# Tuning a nanobody against XisI

The target was XisI, a protein from Cyanobacteriota, and the binder was a 113-residue nanobody, numbered here sequentially along its chain.

Target sequence: MDSLDNYYEVIKSILVEYAKLPYAHGKLERKLVIGEDRRNYVLLTVGELKGKRVHSCIVHLEVVGDKIWIHEDGLEDGITDDLLRAGIPQNKIVLGFYLPHIRRYTEFAVN

Starting nanobody: DVQLVESGGGLVQPGGSLRLSCAASESIDDIELLAWYRQGPGEQRELVAVIVLSGATIYADSVKGRFTISRDNAKNMVYLLMSNLRPEDTAVYYCNRLMGGPWGQGTQVTVSS

Co-folded model of the target and the binder:
Amino acid sequence: MDSLDNYYEVIKSILVEYAKLPYAHGKLERKLVIGEDRRNYVLLTVGELKGKRVHSCIVHLEVVGDKIWIHEDGLEDGITDDLLRAGIPQNKIVLGFYLPHIRRYTEFAVN
Amino acid sequence: DVQLVESGGGLVQPGGSLRLSCAASESIDDIELLAWYRQGPGEQRELVAVIVLSGATIYADSVKGRFTISRDNAKNMVYLLMSNLRPEDTAVYYCNRLMGGPWGQGTQVTVSS
């Protein structure tokens, strides 16, 4: 099975589910941006809250080689459990928001 | 809260076929990812097949070419058609959505001569 195609379907489906969640207040929405090469996935919060513009990254995943790099994960419970539940092995997930020497103390891949 | 109830398991000989059903308590029209999992004796629960709302399907290597996942949104059903069954397919099979939801009781499939 082509791992890039599988990663695309899994990652897109997970992030679409998060993008559907409503905001309680303000004129906020979530936007999912997928790179044309199916390697970068960015979930954004955009809009207005309390009269101020909001534009921020909730999640940034990147497929590098055969692994999924998590560059940003602002979800309350994190995205790693969703990936594991979808069948992505622990050794294929890299916590990119940690510096390399910290990653060795996690249950996930170092690189 | 959607509840998913598995059925259709049973005893079957090697090489046989079986269709598992998963009935949802409410509409599945907007559920992006539905999946079948299985847990063999003394093993961890493992993914078997995934079906995405778009119709795309993903299979574990061990079942590829033998199993077919499908969904019927009008009937709120998910199916797993299993063919050319092997003793190593013996397990309790579970249906669930990716993003939460409790596990059901599952349905036992036993492949034995």
């Amino acid at each position: 099975m082509d791992s890039l195609d599988n990663y695309y379907e899994v990652i897109k489906s997970i992030l679409v589910e998060y993008a559907k969640l409503p905001y309680a207040h303000g004129k906020l929405e979530r936007k999912l941006v997928i790179g044309e090469d199916r390697r970068n996935y960015v979930l954004l919060t955009v809009g207005e809250l309390k009269g101020k513009r909001v534009h921020s990254c909730i999640v940034h995943l990147e497929v590098v080689g055969d692994k999924i790099w998590i560059h940003e994960d602002g979800l309350e419970d994190g995205i790693t459990d969703d990936l594991l539940r979808a069948g992505i092995p622990q050794n294929k997930i890299v916590l990119g928001f940690y510096l390399p020497h910290i990653r060795r103390y996690t249950e996930f891949a170092v690189n | 809260d959607v509840q998913l109830v598995e059925s259709g398991g049973g005893l079957v000989q090697p090489g046989g076929s079986l269709r598992l059903s998963c009935a949802a308590s409410e509409s599945i029209d907007d559920i992006e990812l539905l999946a079948w999992y299985r847990q063999g004796p003394g093993e961890q629960r493992e993914l078997v097949a995934v079906i995405v709302l778009s119709g795309a399907t993903i299979y574990a290597d061990s079942v590829k070419g033998r199993f077919t996942i499908s969904r019927d949104n009008a009937k709120n059903m998910v199916y797993l058609l299993m063919s050319n069954l092997r003793p190593e397919d013996t397990a309790v099979y579970y249906c669930n959505r990716l993003m939460g939801g409790p596990w059901g009781q599952g349905t036992q499939v036993t492949v034995s001569s």

The site lay along a helical stretch of XisI, with greasy Val10, Ile14 and Val16 among charged Glu9, Glu17 and Lys20, and extended to a second helical stretch carrying Asp82, Arg85 and Ala86. All three of the nanobody's CDR loops touched it, as did some framework residues.

The structures and outcomes below are a model's predictions, unverified by measurement. Each trial changed the working design, meaning the best one so far.

## Trial 1: I58V

Relative to the starting design, I58V made the nanobody a poorer predicted binder. Ile58 in CDR2 had rested against the target's Glu9, and valine is one carbon shorter. Lost reach may have mattered, but the variant could not be placed with confidence.

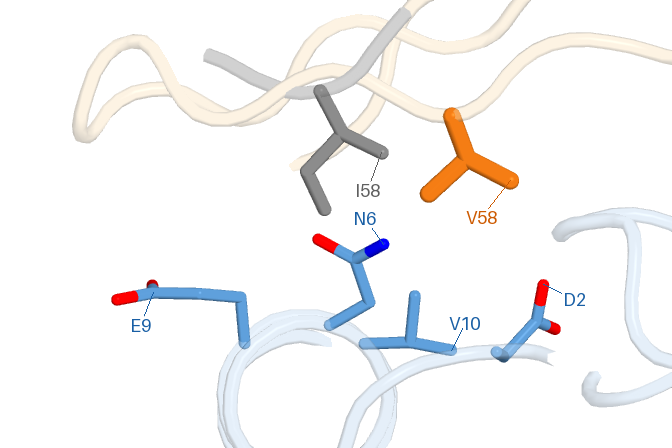
I58V beside target Asp2, Asn6, Glu9 and Val10, with the old side chain gray, the new one orange and target residues blue. Dashes in these pictures mark polar contacts in a single prediction; the text follows the consensus of the predictions, so the two can differ.

## Trial 2: L98I

Modelling placed L98I far above the working design, and it was carried forward. Leu98 in CDR3 had touched the target's Ile14, Arg85 and Ala86, with a backbone hydrogen bond to Arg85. Isoleucine kept everything except Ile14. Its earlier branch point might suit the loop's shape, but the contacts did not explain the gain.

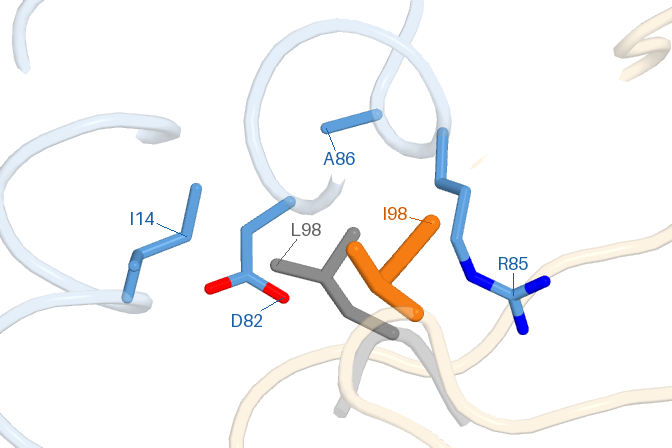
L98I with target Ile14, Asp82, Arg85 and Ala86.

## Trial 3: L33H/M99Q

L33H/M99Q greatly weakened predicted binding. Leu33 in CDR1 had lain against the target's Ser13 and Ile14, and Met99 in CDR3 against Ile14, Glu17, Tyr18 and Asp82. No reliable pose emerged. Two more polar side chains probably made a poor cover for Ile14.

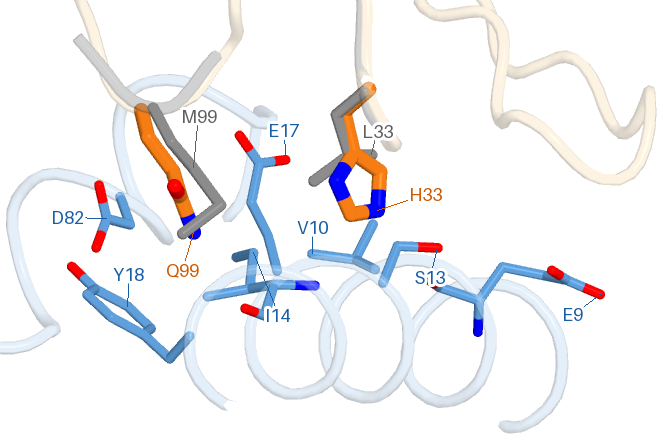
L33H/M99Q laid onto the earlier pose, near target Ser13, Ile14, Glu17 and Tyr18.

## Trial 4: L33T

The L33T variant was a far worse predicted binder than the working design, and its position on XisI was uncertain. This time the binder's Leu33 was replaced alone. Threonine is shorter and carries a hydroxyl, so it likely could not reproduce leucine's nonpolar contact with target Ser13 and Ile14.

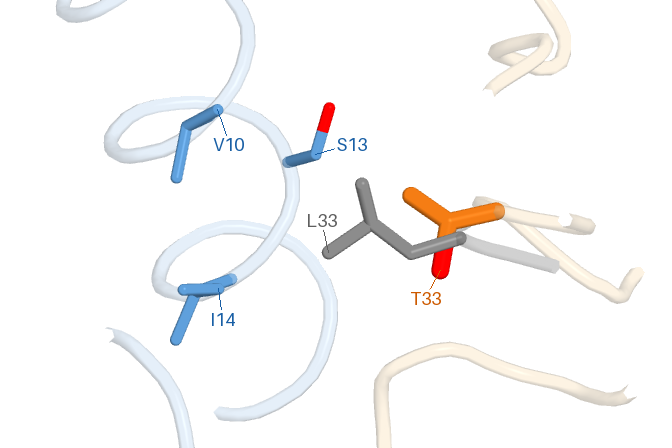
L33T with target Val10, Ser13 and Ile14.

## Trial 5: E32L/L53D

E32L/L53D made the nanobody a better predicted binder, and both changes were kept. In CDR1, Leu32 gave up glutamate's salt bridge to the target's Lys20, while retaining contact with Ser13, Val16 and Glu17 and a backbone hydrogen bond to Glu17. In CDR2, Leu53 had only grazed Lys20, and Asp53 found no lasting partner.

The binder's Leu33 also gained Val10 and Glu17, including a backbone bond to the latter, while Ile58 lost Asn6. Snugger CDR1 packing was a plausible cause, though this trial could not separate the two changes.

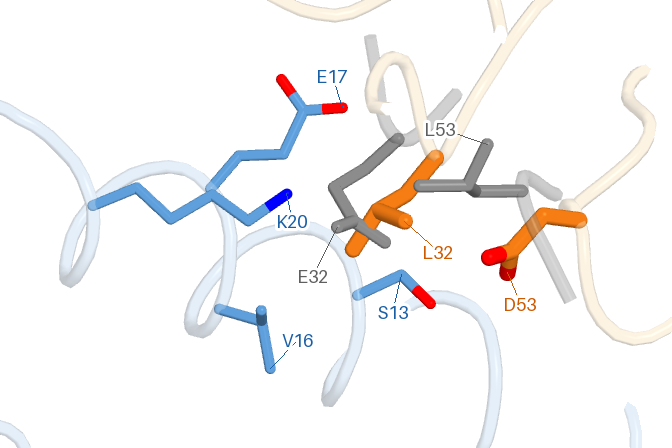
E32L/L53D with target Ser13, Val16, Glu17 and Lys20.

## Trial 6: A56R/I98N

A56R/I98N fell far below the working design in the predictions, with no dependable pose. Ala56 in CDR2 had sat against the target's Asn6 and Glu9, and Ile98 against Arg85 and Ala86. Arginine could in principle pair with Glu9, but it may have been too bulky, or asparagine too polar for the surface around Ala86.

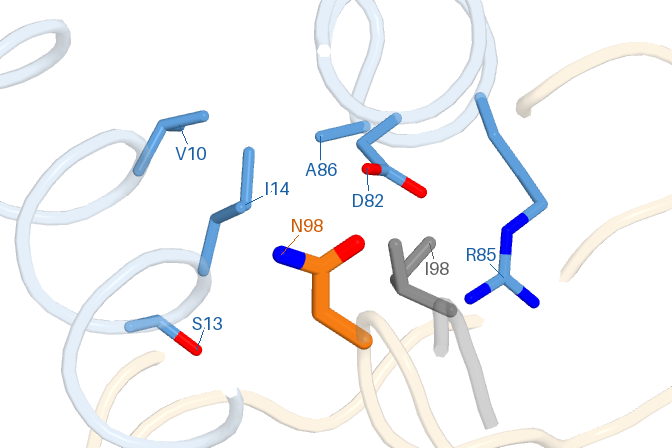
I98N with target Ile14, Asp82, Arg85 and Ala86.

## Trial 7: L32V/M99Y

L32V/M99Y sharply reduced predicted binding and left the pose unresolved. Valine shortened the binder's side chain over target Ser13, Val16 and Glu17. Tyrosine put a rigid ring where flexible Met99 had fitted against Ile14, Glu17 and Tyr18. Either could have spoiled the fit.

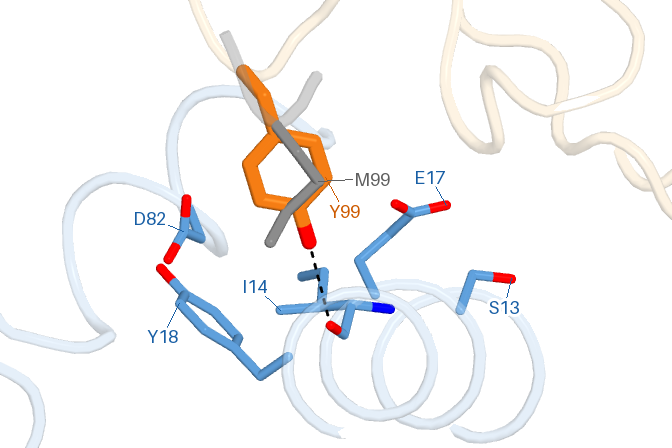
M99Y with target Ile14, Glu17, Tyr18 and Asp82.

## Trial 8: D30F/L33G

The D30F/L33G variant was expected to bind far worse than the working design and had no convincing placement. Asp30 in CDR1 had made a backbone hydrogen bond to the target's Lys20, which phenylalanine need not prevent. Glycine, however, removed the whole side chain that had covered Val10, Ser13, Ile14 and Glu17, making it the likelier culprit.

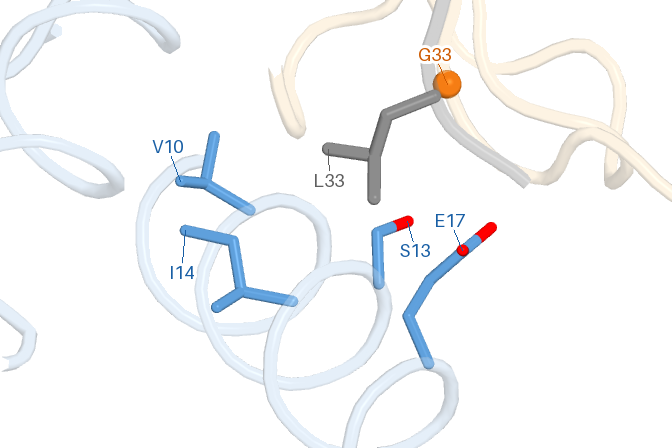
L33G with target Val10, Ser13, Ile14 and Glu17.

## Trial 9: L32P/I58H

L32P/I58H made the nanobody a much poorer predicted binder, with no trustworthy pose. Proline restricts the backbone and lacks an amide hydrogen, a risk where Leu32's backbone had bonded to target Glu17. Histidine brought a polar ring to where Ile58 had by then nestled against Asp2, Tyr7 and Val10.

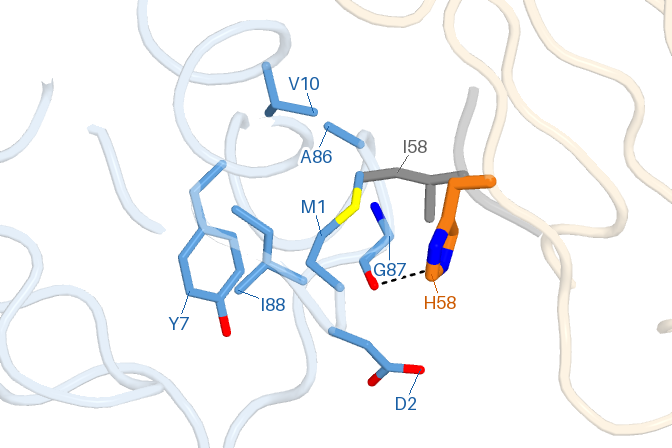
I58H with target Asp2, Tyr7, Val10 and Ile88.

## Trial 10: T57I/I98R

Modelling put T57I/I98R well below the working design and could not settle its orientation. Thr57 in CDR2 had formed a backbone hydrogen bond to the target's Asn6. Arginine at 98 introduced a positive charge where isoleucine had touched the target's Arg85, so repulsion may have contributed.

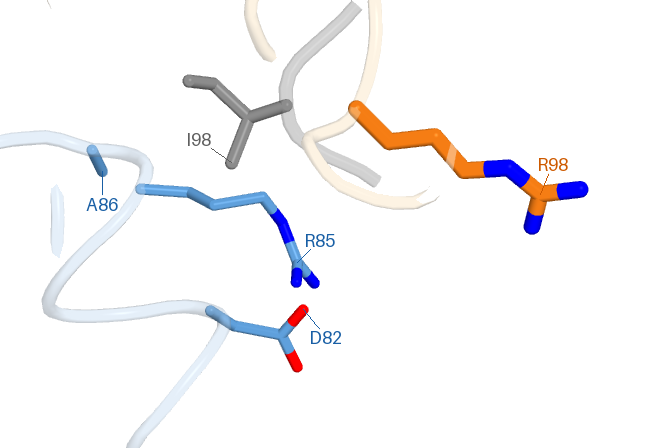
I98R laid onto the earlier pose, near target Asp82, Arg85 and Ala86.

## Trial 11: V50L/T57V

V50L/T57V left predicted binding about the same, and the pair was not adopted. In CDR2, Leu50 touched the target's Ala86 as valine had, while Val57 lost threonine's backbone bond to Asn6. The binder's Ile58 picked up Asn6, but Leu33 lost Val10 and Glu17, and Val52 lost Val10. The bond at 57 thus appeared dispensable, at least in this combination.

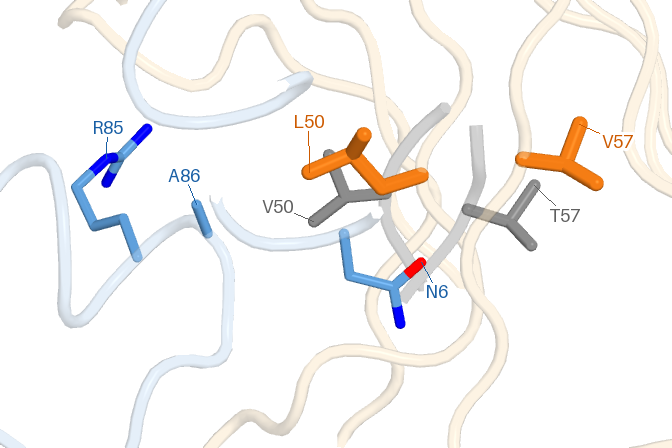
V50L/T57V with target Asn6, Arg85 and Ala86.

## Trial 12: L32E

The L32E variant was a worse predicted binder than the working design. Restoring glutamate recovered the salt bridge to target Lys20 and kept the position's other contacts, and the binder's Ile58 regained Asn6. However, Leu33 lost Val10 and Glu17, including its backbone bond.

Because Asp53 stayed in place, this trial isolated the benefit of Leu32. A nonpolar side chain beside the target's Val16, with closer packing next door, seemed worth more than the charge pair.

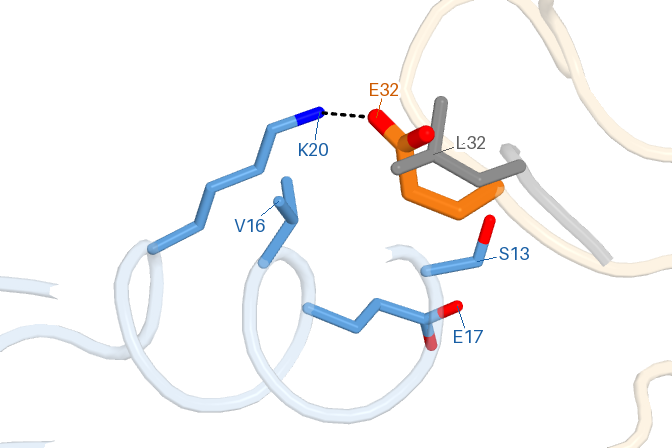
L32E with target Ser13, Val16, Glu17 and Lys20.

## Trial 13: V52A/I98F

V52A/I98F made the nanobody a better predicted binder and became the working design. In CDR2, Val52 had touched the target's Val10, whereas Ala52 only brushed Ser13. Phe98 lost the backbone bond to Arg85 but spanned Ile14, Arg85 and Ala86.

Elsewhere on the binder, Leu47 gained Ala86, and Ile58 gained Ala86 and Ile88. Leu33 lost its contact and bond with Glu17, and Tyr37 lost its hydrogen bond to Arg85's backbone. Broader nonpolar packing may have outweighed the lost bonds, though neither change was tested alone.

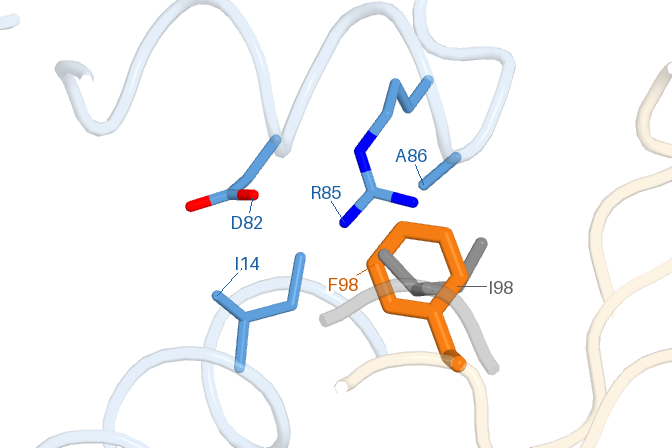
I98F with target Ile14, Asp82, Arg85 and Ala86.

## Trial 14: L33P/F98M

L33P/F98M landed far below the working design in the predictions, without a credible pose. Proline could have distorted CDR1 and uncovered the target's Val10, Ser13 and Ile14. Methionine kept position 98 nonpolar but gave up the flat ring against Ile14, Arg85 and Ala86.

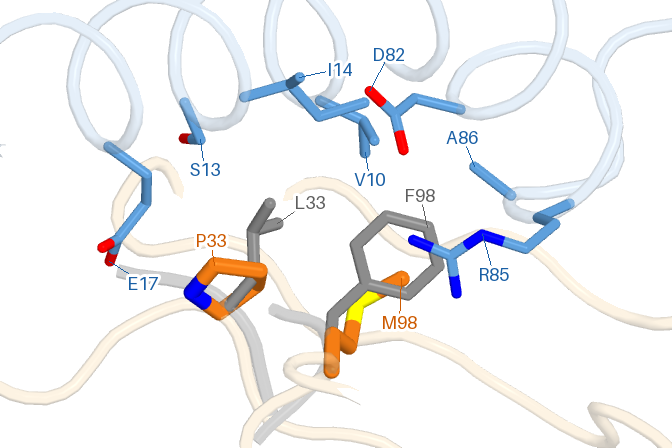
L33P/F98M laid onto the earlier pose, near target Val10, Ile14, Arg85 and Ala86.

## Trial 15: I31V/F98D

I31V/F98D severely weakened predicted binding, and the model could not place the variant reliably. Ile31 in CDR1 had scarcely reached the target's Glu17, so suspicion fell mainly on Asp98. Although it might have paired with Arg85, it put a negative charge near Asp82 and took the ring away from Ile14 and Ala86.

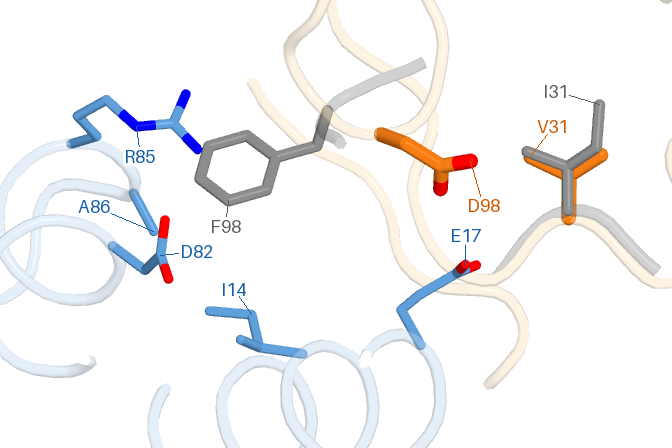
I31V/F98D laid onto the earlier pose, near target Ile14, Glu17, Asp82 and Arg85.

## Trial 16: L33H/A56Y

The L33H/A56Y variant was predicted to bind far worse than the working design, with an uncertain pose. Histidine again displaced the leucine lying on target Val10, Ser13 and Ile14. Tyrosine may also have crowded Asn6 and Glu9, where the binder's small Ala56 had fitted.

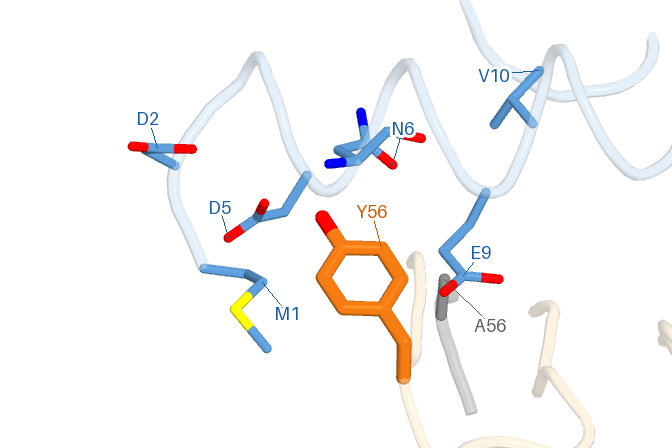
A56Y with target Asp5, Asn6, Glu9 and Val10.

## Trial 17: I58V/F98L

I58V/F98L made the nanobody a poorer predicted binder. Val58 kept the target's Tyr7, Val10 and Gly87 but lost Asp2, Ala86 and Ile88. Leu98 held only Ala86, losing Ile14 and Arg85.

The binder's Val50 gained Ala86, but Leu32's backbone bond to Glu17 disappeared, as did the salt bridges from Lys64 to Asp2 and from Arg97 to Glu17. Shrinking both side chains apparently loosened the wider interface.

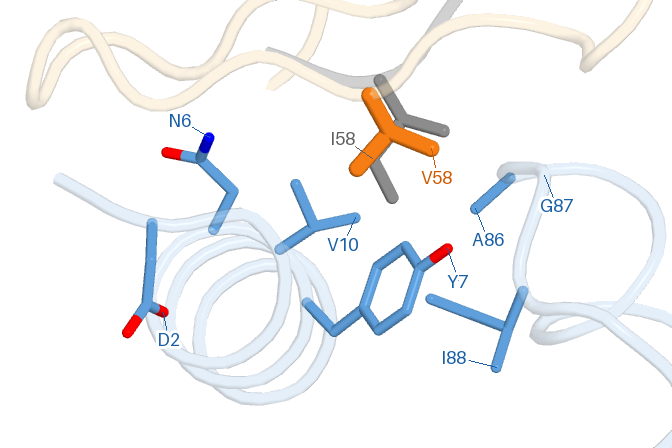
I58V with target Asp2, Tyr7, Val10, Ala86, Gly87 and Ile88.

## The resulting design

The best design overall came from trial 13 and differed from the start by E32L/V52A/L53D/L98F. It was predicted to bind far better than the starting nanobody, with a confidently modelled interface.

Final sequence: DVQLVESGGGLVQPGGSLRLSCAASESIDDILLLAWYRQGPGEQRELVAVIADSGATIYADSVKGRFTISRDNAKNMVYLLMSNLRPEDTAVYYCNRFMGGPWGQGTQVTVSS

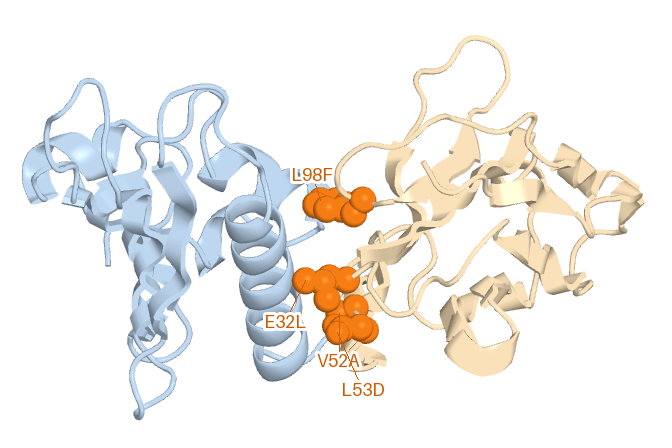
The final complex, with XisI pale blue, the nanobody pale orange and side chains that differ from the start as orange spheres.

## What XisI wants from a binder

The predictions favored a nonpolar centre, with the binder's Leu33, Phe98 and Met99 converging on the target's Ile14. Every variant that replaced Leu33 fared far worse, including threonine alone. At 98, isoleucine beat leucine, and phenylalanine did better still when paired with Ala52. Met99 was only replaced alongside other changes, so the evidence for it was weaker.

On the flanks, the predictions favored leucine over glutamate at binder position 32, beside target Val16, and isoleucine over valine at 58, reaching Tyr7, Val10 and Ile88. A small residue at 56 looked safest. Polar contacts completed the interface, including salt bridges from the binder's Arg97 to Glu17 and Lys64 to Asp2, and a hydrogen bond from Ser54 to Glu9.

The variants that fared worst suggested avoiding polar or charged side chains at 33, 98 and 99, proline or glycine in the contacting part of CDR1, and bulk at 56, although most of that evidence came from paired changes. Overall, the predictions favored well-fitted nonpolar packing, even at the cost of a salt bridge or hydrogen bond.